Scientist: The target is the XdhC-CoxI domain-containing protein from Clostridia, and the sequence here may be just one domain of it. The binder is a nanobody.
Target sequence: MTAEIIQTILDALRNRRKVALVTLCSTDGSTPRKAGAKMLVFPEGNIMGTIGGGSLEYQAIQKALTVLDTGQAVYCTCNLDDLGMVCGGRGTVYIECFGGEI
Starting binder sequence: QVQLQESGGGLVQAGSSLRLACAATGSSFKDYDMGWYRQAPGKQRGMVAIITTSGSLIYADSVKGRFTISRDNAKNTVYLQMNSLKPEDTATYYCHAMLRRYEGGYVVGDQYWGQGTQVTVSS

Backbone model:
Amino acid sequence: MTAEIIQTILDALRNRRKVALVTLCSTDGSTPRKAGAKMLVFPEGNIMGTIGGGSLEYQAIQKALTVLDTGQAVYCTCNLDDLGMVCGGRGTVYIECFGGEI
Amino acid sequence: QVQLQESGGGLVQAGSSLRLACAATGSSFKDYDMGWYRQAPGKQRGMVAIITTSGSLIYADSVKGRFTISRDNAKNTVYLQMNSLKPEDTATYYCHAMLRRYEGGYVVGDQYWGQGTQVTVSS
């Protein structure tokens, strides 16, 4: 898992292509999520890896697309609640851009 | 691989309702998270609603309580019911699909998009 993410980041740097890395830093709630989970987001919105799916992951993908545009890393808290689920928690993610001109 | 075709867009007055549909052809529809995104002129494309393979529902805050996403796996179709439309809902609406696959013990997620349908809400 980690090796494939690292290799993909390295390939993006070598080809001057952008990719965003999402790292799950912490969760606050009852869902079993592992801190340190990683997901790559590509400019077209495709992903590699996962931070647990659901609302947090889709929110993180949207924020990652913004990071790809700005180039500026973000550290943000996302609510885990959505319609049809009772999760009552929060997730904190760090999102950073790799590739392109830095 | 999936192909997506939207329908149901148009020009409506504020306060009206509209129902979008997205027909999917290709691979097994039930294995996709399905969704709707929208893009207004001068803005980035943003999520409106997602319905996952397990039936979980995710909405942008701006549409909660007004929009309802649903899917019919027998018809390979996802719907967006849009009620109490506002001028700020004016956008091109895109159908979206995400397929997550396991490759070598890790997840790969591929996205697919429709061509878009215009929704215009006049005041």
The complexes are computed models, and every verdict on binding comes from scoring those models, not from a measurement.
The first mutation is Y106->E, in the binder's CDR3, counting residues straight along the chain. Will the target be bound less tightly after Y106->E?

Colleague: No, more tightly, by prediction. In the starting design, the binder's Y106 rests against the target's E4 and M48. E106 hydrogen-bonds to the target's T2 and touches T2, E4, I5, M48 and G49. There is a price elsewhere: the binder's M47 loses a backbone hydrogen bond to Q62, L57 loses its contact with L83, and R100 no longer lies against Y58. My inference is that a compact, charged side chain suits the polar T2 better than a bulky ring does. This variant becomes the incumbent.

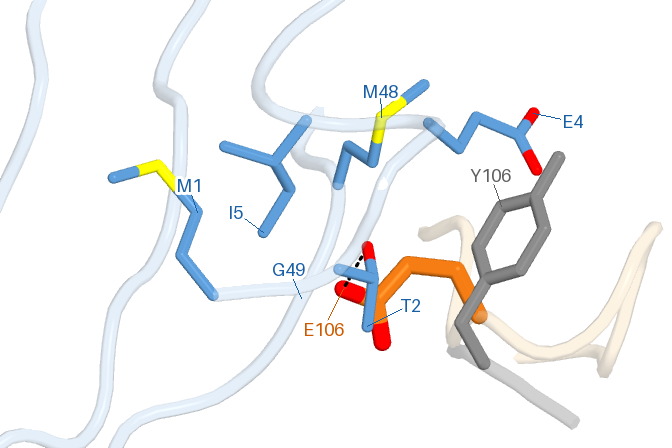
Close-up of Y106->E, with the old side chain in gray, the new one in orange and the target's M1, T2, E4, I5, M48 and G49 in blue. Only one of the repeated predictions is pictured each time, with dashes for its possible hydrogen bonds; the description keeps to bonds found in a majority of the models.

Scientist: Next is R100->H, also in CDR3. Is it correct to say that the R100->H variant outperforms the incumbent in binding the target?

Colleague: Incorrect; it is predicted to underperform by a wide margin. In the incumbent, the binder's R100 forms a salt bridge with the target's E57 and a hydrogen bond to Y58. With H100 the model doesn't settle on a pose worth trusting, so there are no new contacts to read. Histidine is shorter than arginine and mostly uncharged at neutral pH, so it is probably a poor partner for E57. The incumbent stays.

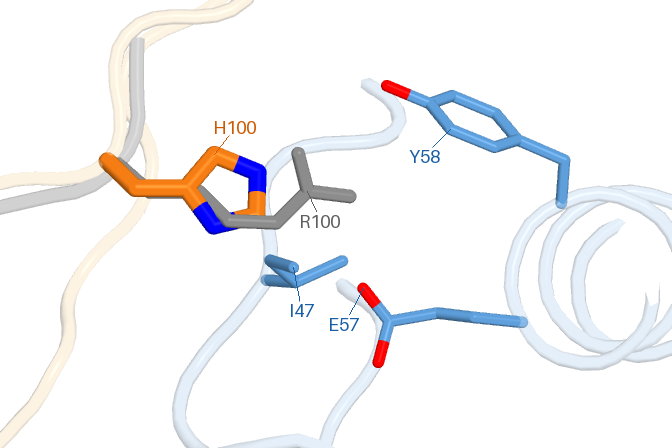
Close-up of R100->H laid onto the earlier design's pose, with the target's I47, E57 and Y58.

Scientist: Now two mutations together, D33->Y in CDR1 and Q111->H at the far end of CDR3. How do you rate D33->Y/Q111->H as a modification to the binder's binding?

Colleague: Strongly harmful, most likely. The binder's D33 hydrogen-bonds to the target's Y58. Q111 works at the other edge: its side chain bonds to the backbone of G45, which it also touches, and its own backbone bonds to N46. The double variant gives no reliable pose, so the fate of those bonds is unknown. Both replacements bring in a ring, and D33->Y also removes a negative charge, so either could be disruptive. The pair can't tell us which one matters. The incumbent is unchanged.

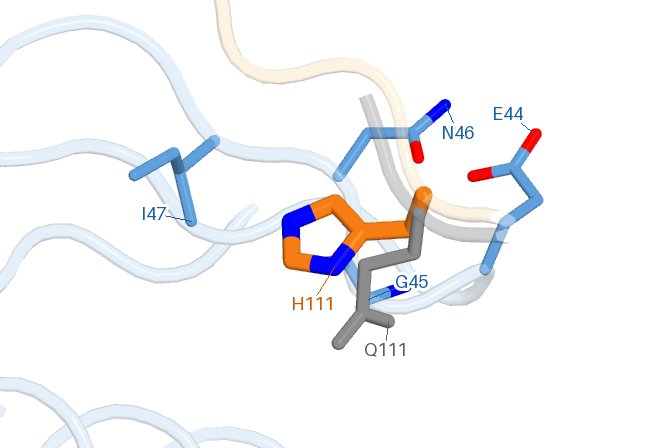
Close-up of Q111->H laid onto the earlier design's pose, with the target's E44, G45, N46 and I47.

Scientist: Take G109->W, in CDR3. Will the target be bound less tightly after it?

Colleague: Yes, far less tightly, according to the predictions. The binder's G109 pairs backbone to backbone with the target's I47. Once W109 is in place, the modelled complex is too uncertain to interpret. Glycine has no side chain and tryptophan has the largest, so the likely trouble is bulk where the two chains run close together. The incumbent holds.

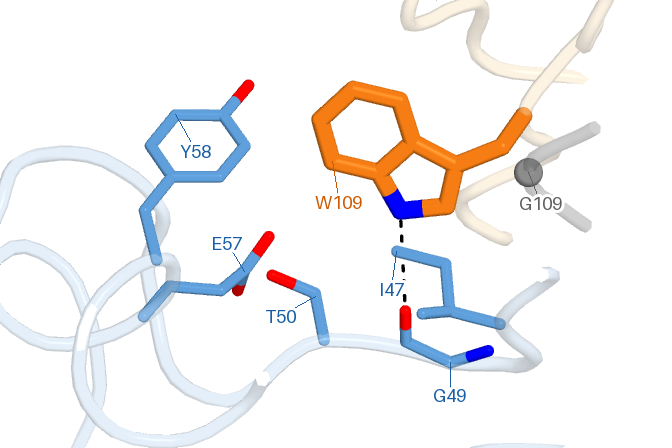
Close-up of G109->W, with the target's I47, G49, T50, E57 and Y58.

Scientist: I58->L is a gentler swap, in CDR2. Is it correct to say that this variant outperforms the incumbent in binding the target?

Colleague: Incorrect; it is expected to do far worse. The binder's I58 sits against the target's G54 and S55, while L58 keeps only S55. The binder's R45, in the framework, also loses a backbone hydrogen bond to Q62. Isoleucine and leucine are equally large and equally greasy, so the difference probably lies in shape: isoleucine branches right next to the backbone, leucine one carbon further out. The incumbent stays.

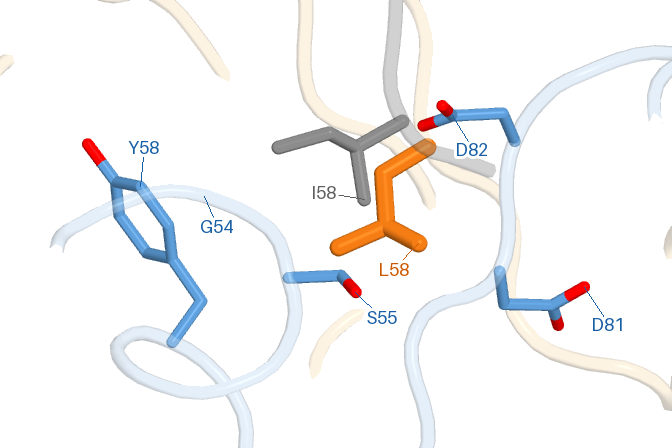
Close-up of I58->L, with the target's G54, S55, Y58, D81 and D82.

Scientist: The same position again, but paired: I58->Y with E106->Q. How do you rate I58->Y/E106->Q for binding?

Colleague: Harmful, most likely, though not among the heaviest losses. Y58 on the binder still covers the target's G54 and S55. Q106 is where contacts go missing: E106 bonds to T2 and touches T2, E4, I5, M48 and G49, whereas Q106 keeps only E4 and M48. Elsewhere, R100 regains its contact with the target's Y58, and R45 loses its backbone bond to Q62. Glutamine is nearly the same size as glutamate but uncharged, so the missing charge may matter. Still, the two mutations came together, and neither can be blamed alone. The incumbent remains.

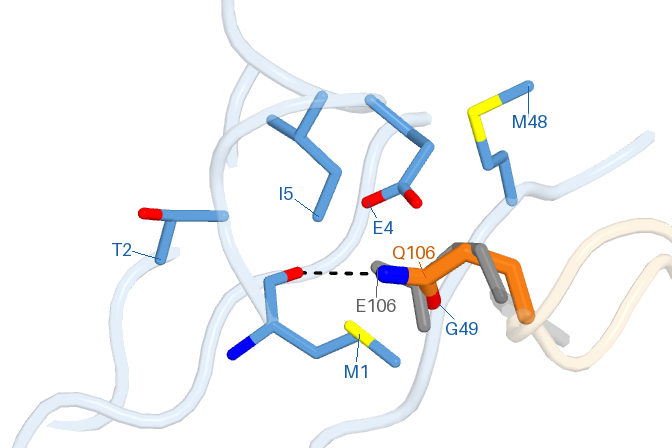
Close-up of E106->Q, with the target's M1, T2, E4, I5, M48 and G49.

Scientist: Back to R100, this time R100->I. Will the target be bound less tightly?

Colleague: Yes, much less tightly, in the computed ranking. The arginine's salt bridge to the target's E57 and its hydrogen bond to Y58 both depend on a polar, charged side chain. Isoleucine can form neither, which probably explains the drop. The model offers no dependable pose for I100, so what replaces those contacts can't be seen. The incumbent keeps its place.

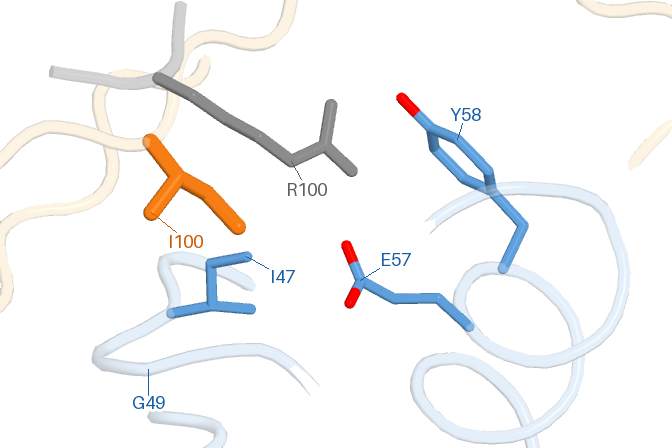
Close-up of R100->I laid onto the earlier design's pose, with the target's I47, G49, E57 and Y58.

Scientist: G105->R is next, beside E106 in CDR3. Is it correct to say that the G105->R variant outperforms the incumbent?

Colleague: Incorrect; predicted performance is about on par. The binder's G105 only grazes the target's T2. In the variant, residue 105 makes a hydrogen bond to E4, but through its backbone, not through the new arginine side chain. The added positive charge shows no salt bridge, which may be why it brings no clear gain. A tie doesn't displace the incumbent.

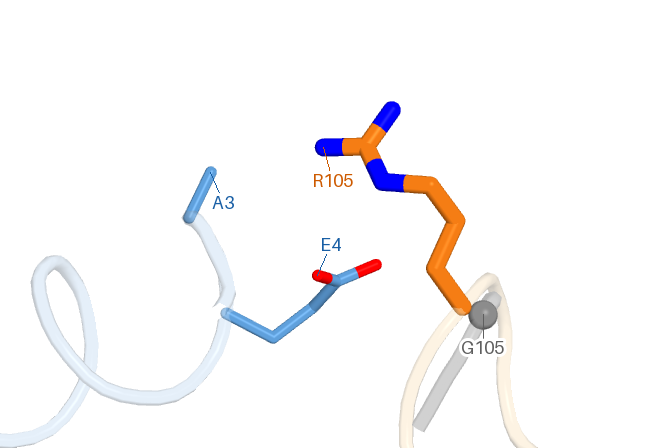
Close-up of G105->R, with the target's A3 and E4.

Scientist: I58->M, then, on its own in CDR2. How do you rate it?

Colleague: Harmful, most likely. The binder's I58 touches the target's G54 and S55; M58 keeps S55, loses G54 and picks up Y58. So the number of neighbors doesn't explain the result. Methionine is long, flexible and unbranched, and it probably fills this spot less firmly than the compact isoleucine. The incumbent stays.

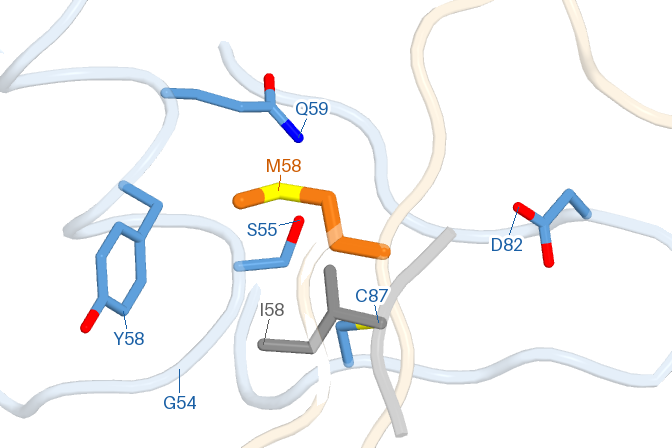
Close-up of I58->M, with the target's G54, S55, Y58, Q59, D82 and C87.

Scientist: Staying in CDR2, what about I50->Y? Will the target be bound less tightly after it?

Colleague: Yes, far less tightly, the predictions say. The binder's I50 lies against the target's Y58. With Y50 there, the model can't place the complex with any confidence. Tyrosine is considerably larger than isoleucine, so crowding against Y58 is a reasonable guess, though no contacts confirm it. The incumbent is untouched.

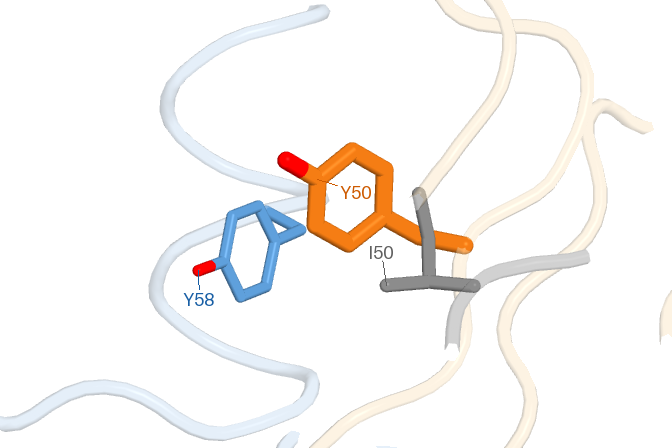
Close-up of I50->Y, with the target's Y58.

Scientist: Another pair, both in CDR3: R100->K and G109->D. Is it correct to say that the R100->K/G109->D variant outperforms the incumbent in binding the target?

Colleague: Incorrect; it is predicted to underperform badly. R100 holds the target's E57 and Y58, and G109 holds the backbone of I47. The variant has no trustworthy pose, so neither set of contacts can be followed. Lysine keeps the positive charge, while aspartate puts a charged side chain where glycine has none. G109->W also fares very badly, so the change at 109 is a plausible culprit, but this pair doesn't isolate it. The incumbent remains.

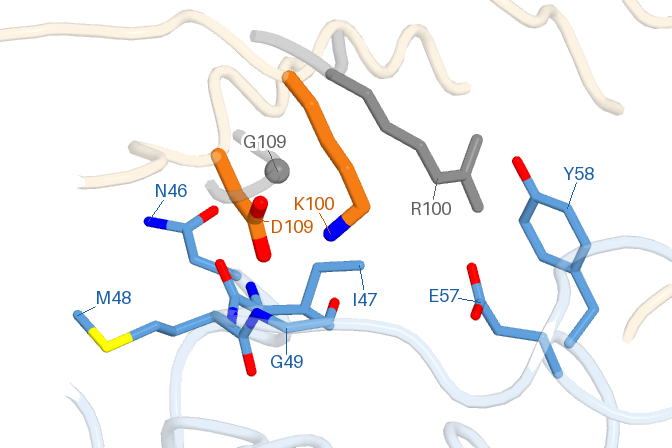
Close-up of R100->K/G109->D laid onto the earlier design's pose, with the target's N46, I47, M48, G49, E57 and Y58.

Scientist: One step along, D110->S. How do you rate that as a modification to the binder's binding?

Colleague: Beneficial, most likely. The contacts don't show why: D110 brushes the target's N46, and S110 does just the same. What clearly changes is charge, since serine removes a negative one. The target's acidic E44 lies close by in its sequence, so less repulsion is possible, but that is a tentative reading. This variant becomes the new incumbent, carrying both E106 and S110.

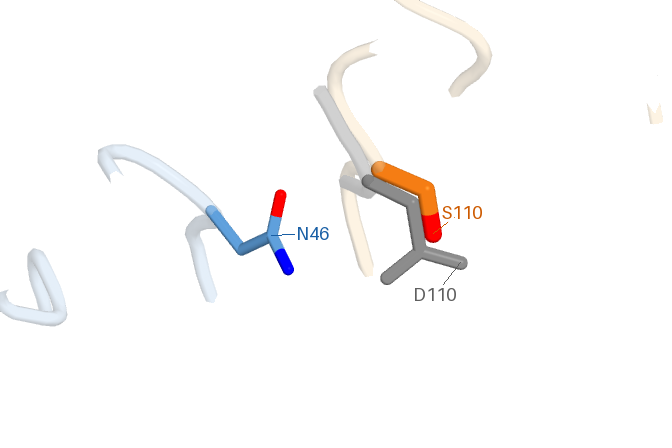
Close-up of D110->S, with the target's N46.

Scientist: On that background, I58->N in CDR2 comes with V107->T in CDR3. Will the target be bound less tightly after I58->N/V107->T?

Colleague: Yes, less tightly, by prediction. In the new incumbent, the binder's I58 touches the target's G54, S55 and Y58, but N58 keeps only S55. T107 preserves everything V107 does, namely the backbone pairing with G49 and the contact with it. The side chain of Q111 also loses its bond to the backbone of G45. Asparagine is polar and probably a poor fit for a spot filled by a greasy side chain. The contacts point toward position 58, but the pair leaves that unproven. The incumbent stays.

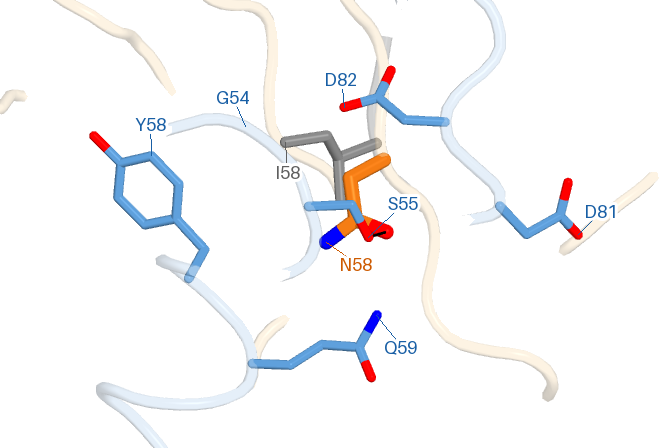
Close-up of I58->N, with the target's G54, S55, Y58, Q59, D81 and D82.

Scientist: I50->A now, trimming the side chain in CDR2. Is it correct to say that this variant outperforms the incumbent?

Colleague: Incorrect; it is expected to fall far short. A50 still touches the target's Y58, as I50 does. Around it, the binder's R100 loses its hydrogen bond to Y58 and E106 loses its contact with E4, while Y37 gains a hydrogen bond to Q62. Alanine is much smaller, so it probably supports Y58 less well. The incumbent holds.

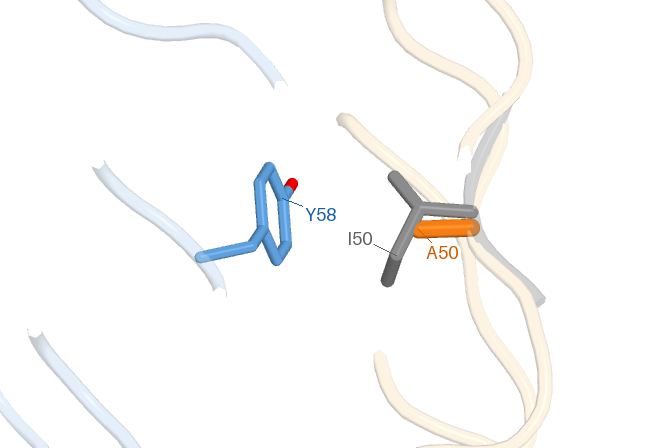
Close-up of I50->A, with the target's Y58.

Scientist: G109->L, a single mutation in CDR3. How do you rate it?

Colleague: Strongly harmful, most likely. The binder's G109 and the target's I47 pair through their backbones, and the model finds no credible arrangement once leucine is there. Leucine is smaller than tryptophan, yet G109->W meets the same fate. It seems likely that any sizeable side chain is unwelcome here. The incumbent is unchanged.

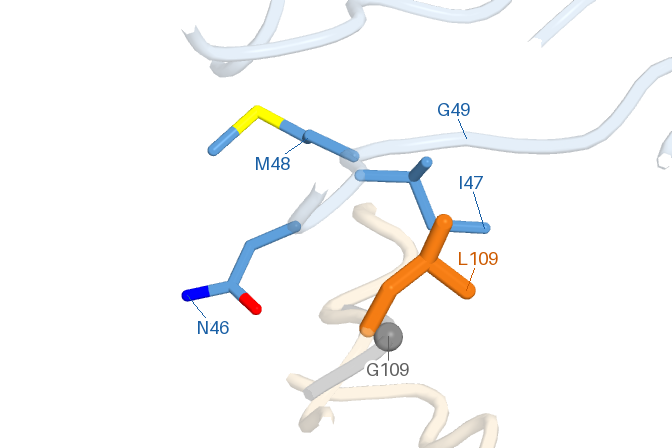
Close-up of G109->L laid onto the earlier design's pose, with the target's N46, I47, M48 and G49.

Scientist: V107->I adds a little bulk nearby. Will the target be bound less tightly after it?

Colleague: No, about equally tightly, the predictions suggest. I107 keeps the backbone pairing with the target's G49 and the contact there, and it also reaches T50. The two side chains are alike in shape and greasiness, so a small effect is unsurprising. The extra contact earns no visible advantage, and the incumbent stays.

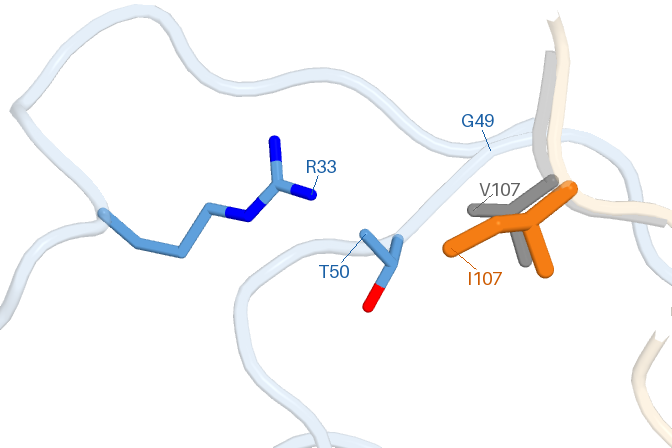
Close-up of V107->I, with the target's R33, G49 and T50.

Scientist: Another double: I58->V in CDR2 and E106->L in CDR3. Is it correct to say that the I58->V/E106->L variant outperforms the incumbent in binding the target?

Colleague: Incorrect; it is predicted to underperform heavily. V58 keeps the target's S55 but loses G54 and Y58. L106 keeps E4 and M48 but gives up the hydrogen bond to T2 and the contacts with T2, I5 and G49. Valine is smaller than isoleucine, and leucine can't hydrogen-bond through its side chain, so both changes plausibly hurt. Their shares can't be separated. The incumbent remains.

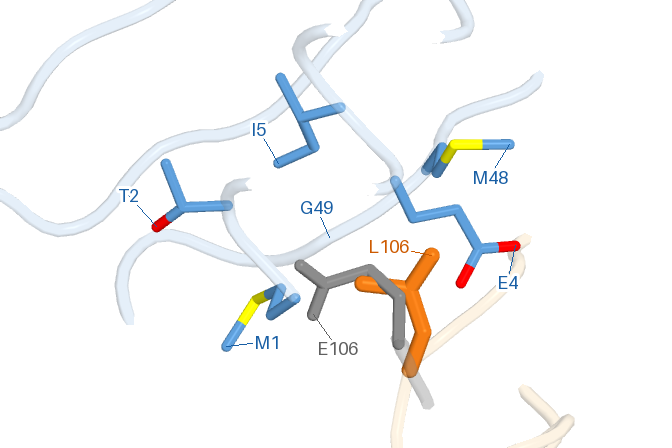
Close-up of E106->L, with the target's M1, T2, E4, I5, M48 and G49.

Scientist: G104->Q, further back in CDR3. How do you rate it?

Colleague: Neutral, most likely. The binder's G104 skims the target's E4, and Q104 does no more than that. The longer polar side chain apparently finds no useful partner. The incumbent stays.

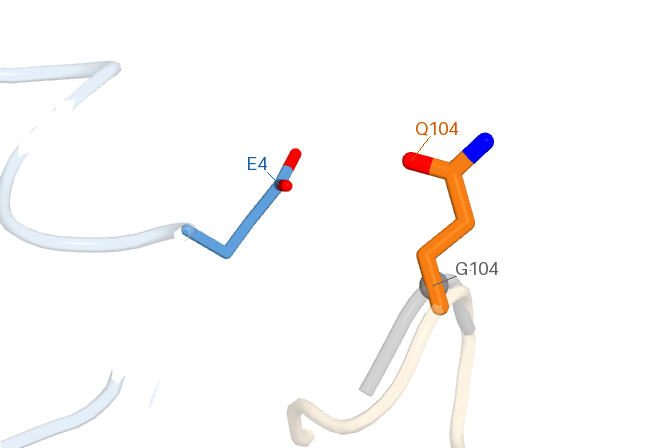
Close-up of G104->Q, with the target's E4.

Scientist: And S110->K with Q111->S, neighbors at the end of CDR3. Will the target be bound less tightly after S110->K/Q111->S?

Colleague: No, more tightly, by prediction. The direct contacts hardly change. K110 brushes the target's N46 as S110 does. S111 keeps what Q111 has: a side-chain bond to the backbone of G45, contact with G45, and a backbone bond to N46. The gains are in the framework, where the binder's Q44 now touches T66 and the W113 side chain bonds to the backbone of E44. E106 loses its contact with E4. Lysine's positive charge may suit the region around the acidic E44, but the pair doesn't show which mutation helps. This variant becomes the incumbent.

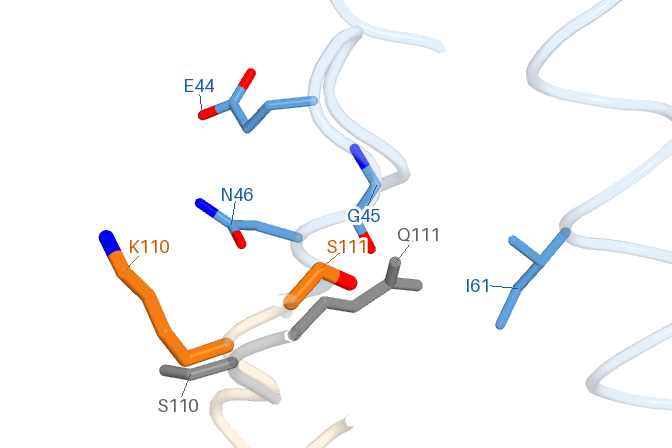
Close-up of Q111->S/S110->K, with the target's E44, G45, N46 and I61.

Scientist: So which design ends up on top, and how does it compare with the start?

Colleague: This last incumbent is the overall best. It differs from the start by Y106->E, D110->K and Q111->S, and is predicted to bind far better, with a confidently modelled interface.
Final binder sequence: QVQLQESGGGLVQAGSSLRLACAATGSSFKDYDMGWYRQAPGKQRGMVAIITTSGSLIYADSVKGRFTISRDNAKNTVYLQMNSLKPEDTATYYCHAMLRRYEGGEVVGKSYWGQGTQVTVSS

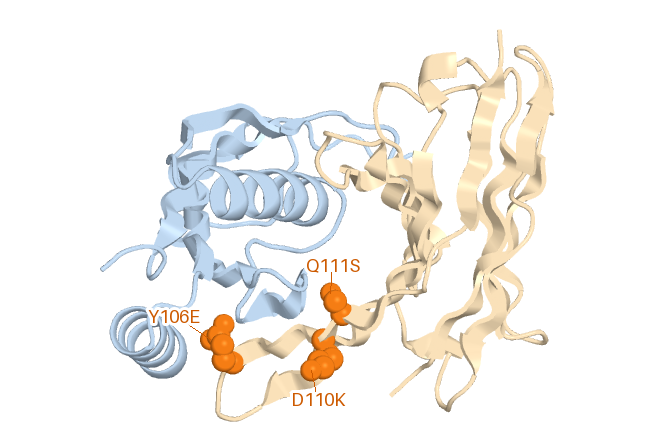
The whole final complex, with the target in pale blue, the binder in pale orange and the side chains that differ from the start as orange spheres.

Scientist: What does this target want from a binder, then?

Colleague: The predictions favor a polar grip on the target's E57 and Y58, backed by a snug greasy surface. At position 100, arginine is the side chain to keep: histidine and isoleucine each do far worse alone, and lysine fails in a pair. D33 also bonds to Y58, but its only replacement came with another mutation, so its importance is less certain.

Scientist: And the greasy part?

Colleague: Isoleucine at both 50 and 58. At 50, a larger tyrosine and a smaller alanine both lose heavily, so a middling size seems to fit against Y58. At 58, leucine and methionine lose on their own, and tyrosine, asparagine and valine lose in pairs.

Scientist: What about CDR3 along the target's strand, G45 to G49?

Colleague: Keep glycine at 109, beside I47. Tryptophan and leucine both fail there, and aspartate fails in a pair, so avoid side chains at that point. Position 107 needs its backbone pairing with G49 but tolerates isoleucine in place of valine. At 106, glutamate beats tyrosine and reaches T2; glutamine and leucine look poorer, though only in pairs.

Scientist: And the end of that loop?

Colleague: At 110, avoid the negative charge: serine improves on aspartate, and lysine does well alongside S111. At 111, a small polar serine keeps the bonds to G45 and N46, while histidine appears only in a failed pair. Positions 104 and 105 accept larger polar side chains without clear benefit, so they offer little to gain from the changes seen here. All of this is what the models favor, and whether any of these designs really binds is still unknown.